# Mutational analysis of a minibinder against 5-hydroxyisourate hydrolase

The target is 5-hydroxyisourate hydrolase from Candidatus Kentron sp. LFY.

Target sequence: MMNISVHILDMADGRGATEVPIRLEREISPGQSIVVFVGITLPDGRRMDLLPKKAPMGIYRMIIDSGAYFARRDIVARFPRILITFRADQDVNYHLPVYIGPHAFQTYRGS

Starting binder sequence: MTPLELVRLLIAEIRRAIEEGESENYIGDLAWEALQIVYRYGYKRNPKEYEAILRENPDVFDFRAYQ

The predicted pose of the binder on its target:
């Protein structure tokens, strides 16, 4: 069954970025979306099973408050929010690793 | 109004909105705003108070649009 998971990692030490606020939306039309999930990452930087059963295929947007993570560490992040729009059109789990740093971020489609 | 007072008001409005059957986007937006205040502005200054708020309101801060 199609689902979405995220793993946010701190570039400085490769460890999970804990308690990072995240938001997941599904785009229904240009400029219109439905909120699917709002929460924080777990101590290991992960959140699994972000979609309910039989969630529609389509375009999803992950919003990550990296600024809040770095602000707690007295760092002003160059990227205070990270937005990742991706297509979910197969009956698989879409895993998104996201590395965050004060002046960079990186993501790719994981397995 | 302090960030702590604002978070408490947001939580109260979220609970009212859930009970009254307001839209999931409205509720989700309020939950998102509350998380921003907690983690961006308040948690570092008053960690015990904000930790208690998070512990006492898990349904507000782990919002899923449907079951």
């Amino acid at each position: 069954m199609m689902n979405i998971s995220v793993h946010i990692l701190d570039m400085a030490d490769g460890r999970g970025a804990t308690e990072v606020p995240i938001r997941l939306e599904r785009e229904i039309s240009p400029g219109q979306s439905i909120v699917v999930f709002v929460g924080i990452t777990l101590p290991d930087g992960r959140r699994m099973d972000l979609l309910p059963k039989k969630a529609p295929m389509g375009i999803y947007r992950m919003i990550i408050d990296s600024g809040a993570y770095f602000a707690r560490r007295d760092i002003v992040a160059r990227f205070p929010r990270i937005l990742i729009t991706f297509r979910a059109d197969q009956d698989v789990n879409y895993h998104l690793p996201v590395y965050i740093g004060p002046h960079a971020f990186q993501t790719y489609r994981g397995s | 109004m302090t960030p702590l007072e604002l978070v408490r008001l947001l939580i109260a409005e979220i609970r009212r909105a859930i009970e009254e059957g307001e839209s999931e986007n409205y509720i989700g937006d309020l939950a998102w705003e509350a998380l921003q205040i907690v983690y961006r502005y308040g948690y570092k200054r008053n960690p015990k108070e904000y930790e208690a708020i998070l512990r006492e309101n898990p349904d507000v801060f782990d919002f899923r649009a449907y079951q």

All structures and effects on binding described here are computational predictions, not measurements.

## Phe61→Thr

Phe61, in a binder loop, only grazes target Val38, Gly39 and Ile40. With threonine in its place, the modelled interface improves. Thr61 rests against Ile40, and their backbones form a hydrogen bond. The smaller side chain probably lets the loop settle against the edge of this target strand. The mutant becomes the parent sequence.

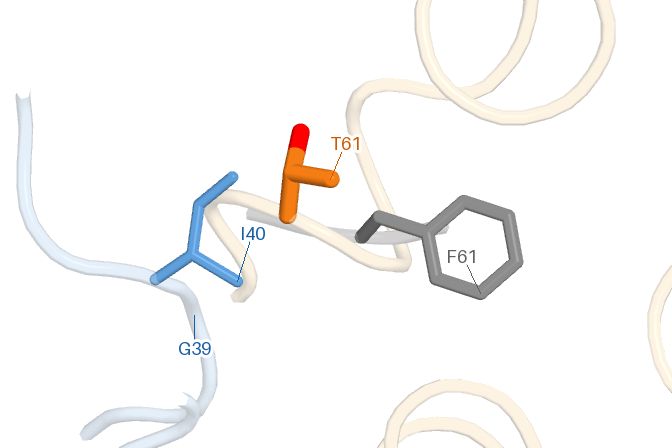
Phe61→Thr, with the old side chain in gray, the new one in orange and target Gly39 and Ile40 in blue. These views use one predicted model apiece and draw its polar contacts as dashes; the discussion ignores those that don't recur across predictions.

## Val60→Leu

The neighbouring loop residue, Val60, makes marginal contact with target Val38 and Gly39. Leucine brings a predicted gain. Its contacts are just as marginal, while binder Ala31 and Tyr39 lose their packing against target Val38 and Arg72, respectively, so the contacts do not explain the result. Leu60 joins Thr61 in the parent sequence.

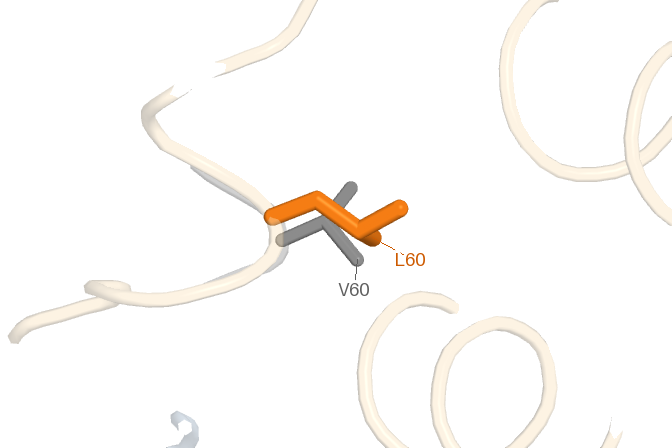
Val60→Leu, with no target residue near enough to be drawn.

## Phe63→Tyr

Phe63, on the binder's strand, lies against target Val35 and Val38 and shares a backbone hydrogen bond with the latter. Tyrosine is predicted to be tolerated, with little overall change. It keeps the interactions with Val38 but loses Val35, while binder Tyr39 and Lys44 gain contacts with target Arg72. These changes may offset one another, and the parent sequence keeps Phe63.

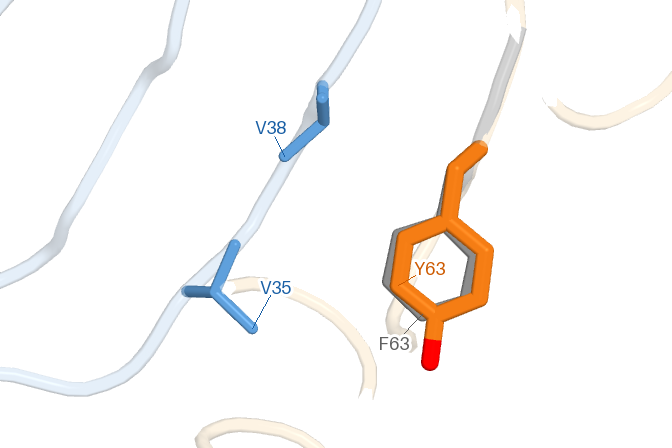
Phe63→Tyr beside target Val35 and Val38.

## Glu51→Arg

Glu51, in the binder's third helix, has no persistent contact with the target. Reversing its charge leaves the modelled interface about as good as before. Arg51 likewise finds no steady partner, which probably explains the indifference, although binder Lys44 now touches target Arg72. The mutation is not carried forward.

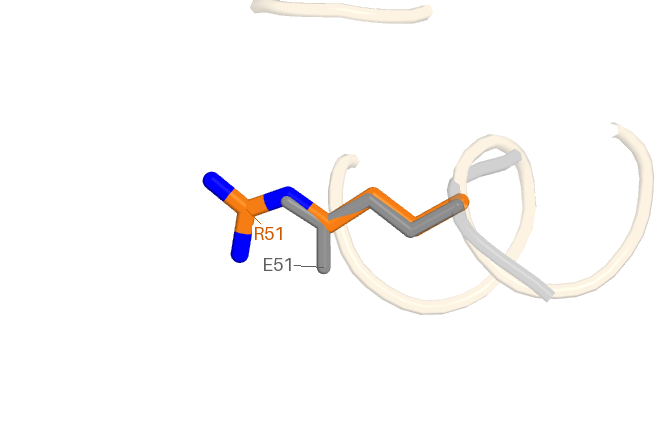
Glu51→Arg, with no target residue within drawing distance.

## Thr61→Phe

In the parent sequence, Thr61 contacts target Ile40, and its backbone hydrogen-bonds to Ile40 and to target Arg47. Restoring phenylalanine, now next to Leu60, causes a large predicted loss. The hydrogen bonds disappear, and Phe61 merely brushes the target surface. This supports the idea that the ring keeps the loop from seating, and Thr61 stays.

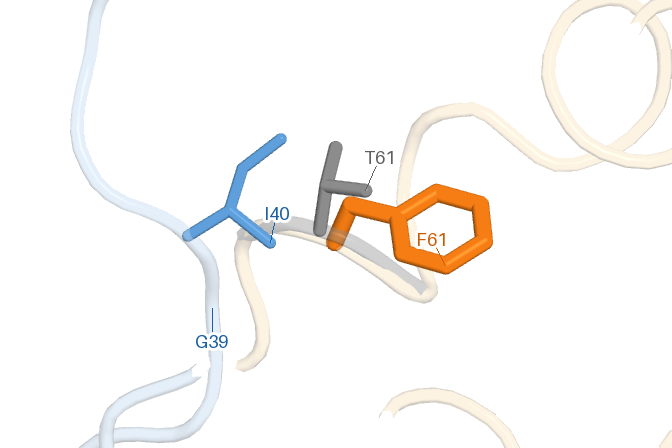
Thr61→Phe with target Gly39 and Ile40.

## Leu35→Lys

Leu35 projects from the binder's second helix onto target Gly39 and Ile40. The lysine mutant is expected to be a much weaker binder and is set aside. It cannot be placed reliably on the target, so its contacts are unknown. A plausible cause is the cost of burying a charge against a nonpolar patch.

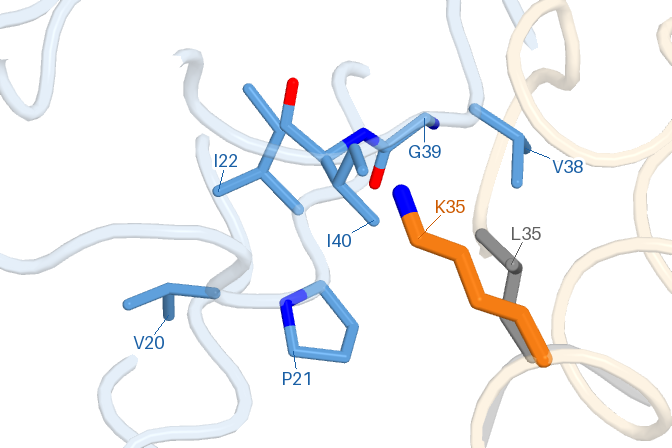
Leu35→Lys laid onto the parent's pose, with target Val20, Pro21, Ile22, Val38, Gly39 and Ile40.

## Tyr43→Arg

Farther along the same helix, Tyr43 hydrogen-bonds to target Glu19 and leans on target Arg72. Arginine produces neither a clear predicted gain nor a loss. Arg43 only just reaches Glu19, and binder Thr61 loses its backbone bond to target Ile40. New contacts from binder Tyr39 to Arg72 and from binder Arg40 to target Ala71 may compensate. The parent sequence is unchanged.

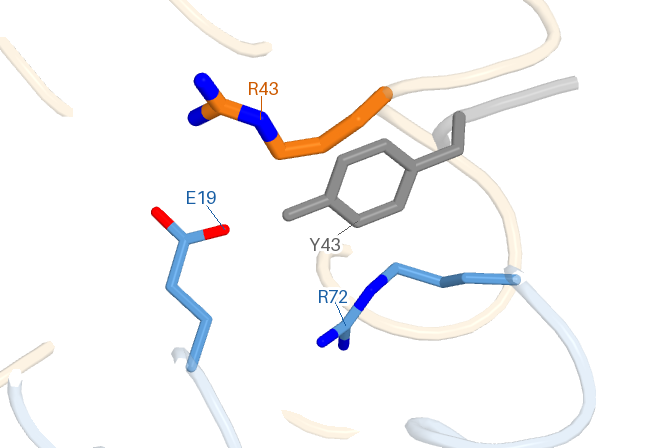
Tyr43→Arg near target Glu19 and Arg72.

## Arg40→Phe

Arg40, also in the binder's second helix, forms a salt bridge with target Asp65 and touches target Ala68. With phenylalanine, the modelled interface deteriorates sharply. The ring lies against target Gly67, Ala68 and Ala71, and binder Tyr39 regains its packing with target Arg72, but the salt bridge is gone. Added nonpolar contact apparently cannot replace the charge pair, and Arg40 is retained.

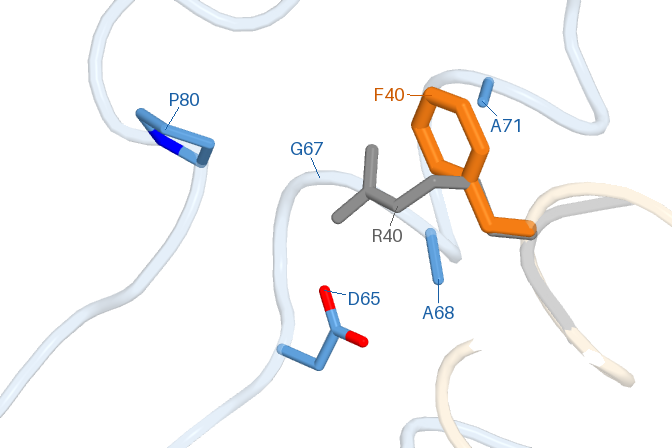
Arg40→Phe among target Asp65, Gly67, Ala68, Ala71 and Pro80.

## Glu24→Trp

Glu24, near the start of the binder's second helix, skims target Val35. Tryptophan is predicted to be damaging and is not adopted. The indole makes no lasting contact, and binder Ala65 loses its packing against Val35. The mutation may expose a large hydrophobic group for no return while unsettling the nearby interface.

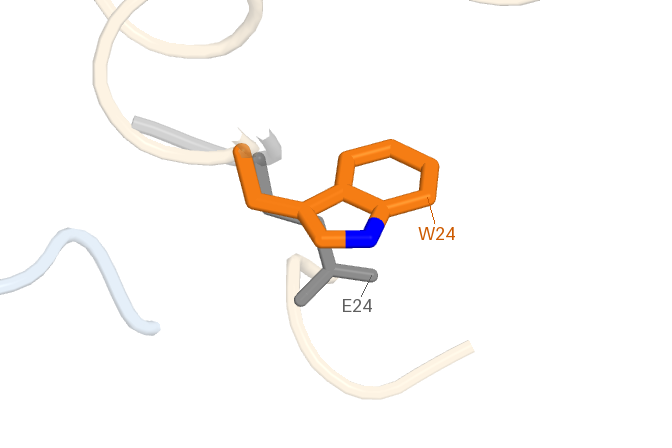
Glu24→Trp, with no target residue close enough to appear.

## Thr61→Gln

This mutation lengthens binder Thr61, which sits against target Ile40 and bonds through its backbone to that residue and target Arg47. The result is a predicted loss, so threonine remains. Gln61 preserves all these interactions, and the backbone of binder Tyr39 gains a hydrogen bond to target Arg72. The contacts therefore offer no explanation, though compact, β-branched threonine may hold the loop's shape better.

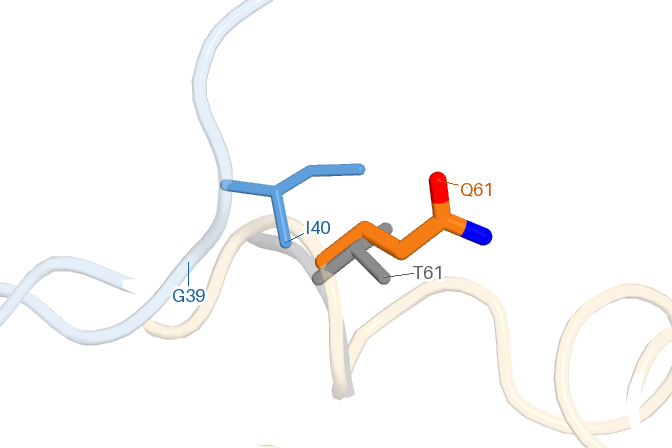
Thr61→Gln alongside target Gly39 and Ile40.

## Leu35→Phe

Here an aromatic ring replaces binder Leu35, which covers target Gly39 and Ile40. The change is predicted to be severely damaging and is discarded. Phe35 contacts target Val38 and Gly39 but no longer Ile40, while binder Tyr39 gains a backbone hydrogen bond to target Arg72. Hydrophobicity alone seems insufficient, as the flat ring may fit this patch less well than leucine does.

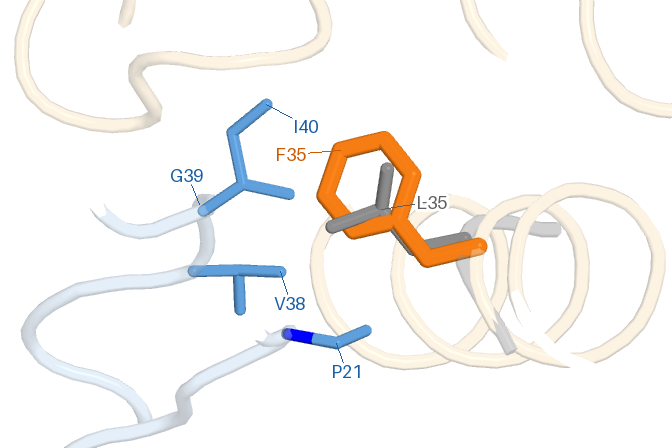
Leu35→Phe with target Pro21, Val38, Gly39 and Ile40.

## Phe63→Met

The ring of binder Phe63 spans target Val35 and Val38. With methionine, the mutant is expected to be a weaker binder than the parent sequence, which stands. Met63 maintains the packing and backbone bond with Val38, but both it and binder Ala65 lose Val35. Binder Ala31 and Trp32 gain contacts with target Val38 and Asp65, respectively. Since tyrosine also loses Val35 yet is tolerated, the rigid aromatic ring may matter more than that particular contact.

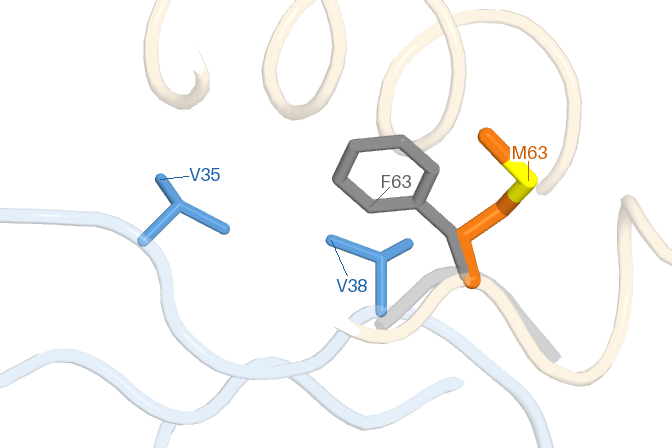
Phe63→Met next to target Val35 and Val38.

## Leu60→Arg

Leu60, in the binder loop, has only glancing contact with target Val38 and Gly39. A large predicted loss follows its replacement by arginine, and leucine is kept. No reliable bound arrangement emerges, so any explanation is tentative. Valine and leucine both support a modelled complex, suggesting that a long, charged side chain disrupts the loop or its approach to the target.

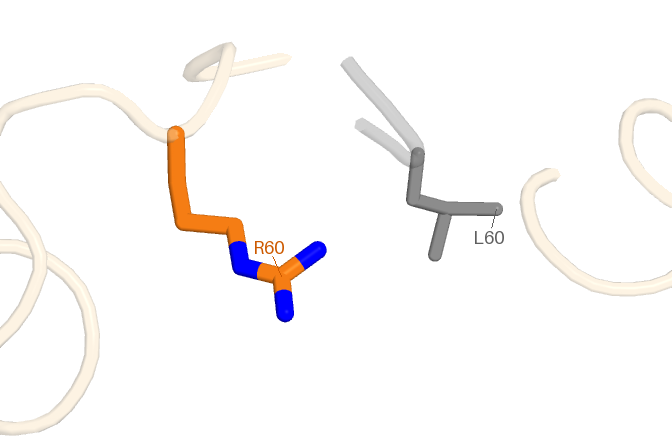
Leu60→Arg superimposed on the parent's pose, with no target residue near enough to be shown.

## Leu35→Val

Valine shortens the side chain with which binder Leu35 reaches target Gly39 and Ile40. The modelled interface deteriorates, though less than with lysine or phenylalanine. Val35 touches target Pro21 instead. Binder Ala65 loses target Val35, and the backbone of binder Tyr39 gains a bond to target Arg72. Valine seems to offer suitable aliphatic chemistry with too little reach, and Leu35 stays.

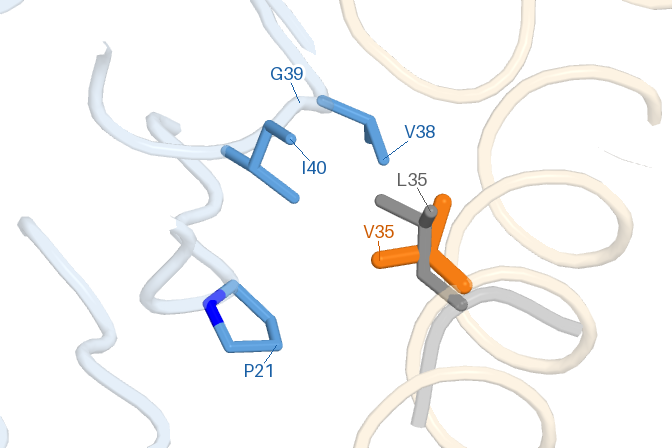
Leu35→Val with target Pro21, Val38, Gly39 and Ile40.

## Asn25→Asp

Asn25, early in the binder's second helix, hydrogen-bonds to the backbone of target Ser33 and Val35 and rests on target Ile34. Aspartate gives a predicted loss and is not taken forward. It keeps the Ile34 and Val35 interactions but loses the bond to Ser33. The likely reason is that an amide can donate a hydrogen bond to a backbone carbonyl, whereas a carboxylate cannot.

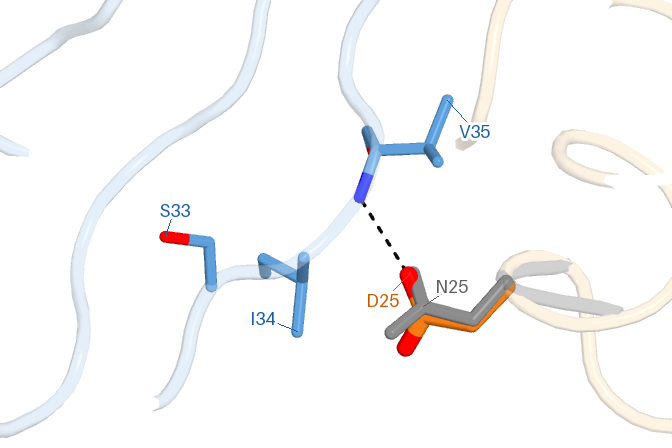
Asn25→Asp beside target Ser33, Ile34 and Val35.

## Asp62→Met

Asp62, on the binder's strand, lies against target Arg47 and forms a salt bridge with it. The methionine mutant is expected to be a far weaker binder and is also dropped. Met62 makes only faint contact with target Phe37, Val38, Gly39 and Arg47. Removing the charge probably costs the strand an electrostatic anchor.

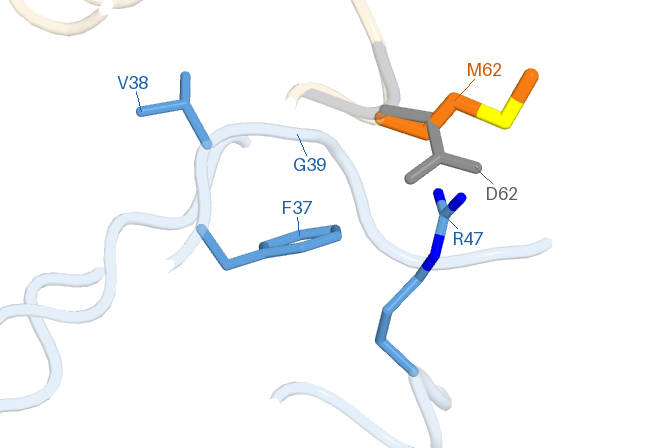
Asp62→Met with target Phe37, Val38, Gly39 and Arg47.

## Val60→Leu + Phe61→Thr and the target's preferences

The best design overall carries Val60→Leu + Phe61→Thr. Its interface is modelled with confidence, and it is expected to be a stronger binder than the starting design.

Final binder sequence: MTPLELVRLLIAEIRRAIEEGESENYIGDLAWEALQIVYRYGYKRNPKEYEAILRENPDLTDFRAYQ

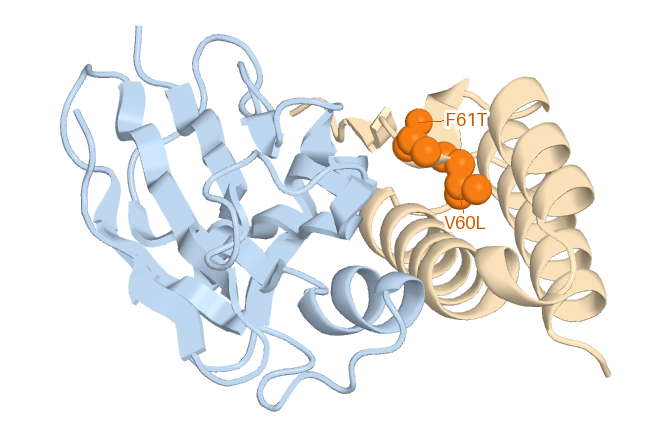
The final complex, with the target in pale blue, the binder in pale orange and the side chains from Val60→Leu + Phe61→Thr as orange spheres.

The predictions favor a binder that pairs its backbone with the target's strand, through binder Thr61, Phe63 and Ala65 opposite target Ile40, Val38 and Val36. Along this binder segment they prefer leucine at position 60, compact threonine at 61, aspartate at 62 to meet target Arg47, and an aromatic ring at 63.

On the binder's second helix, they favor an amide at position 25 for the target backbone, leucine at 35 for target Gly39 and Ile40, and arginine at 40 for target Asp65. Binder Trp32 and Tyr39 add packing around target Pro21, while binder Asp29 and Lys44 form salt bridges with target Arg23 and Asp74, although no mutant tests these roles. Binder positions 43 and 51 accept arginine without predicted benefit.

The changes to avoid in the binder, according to the predictions, are positive charge at 35 or 60, a ring or a shorter side chain at 35, larger residues at 61, methionine at 63, tryptophan at 24, aspartate at 25, and the exchange of the salt bridge at 40 or 62 for a nonpolar side chain.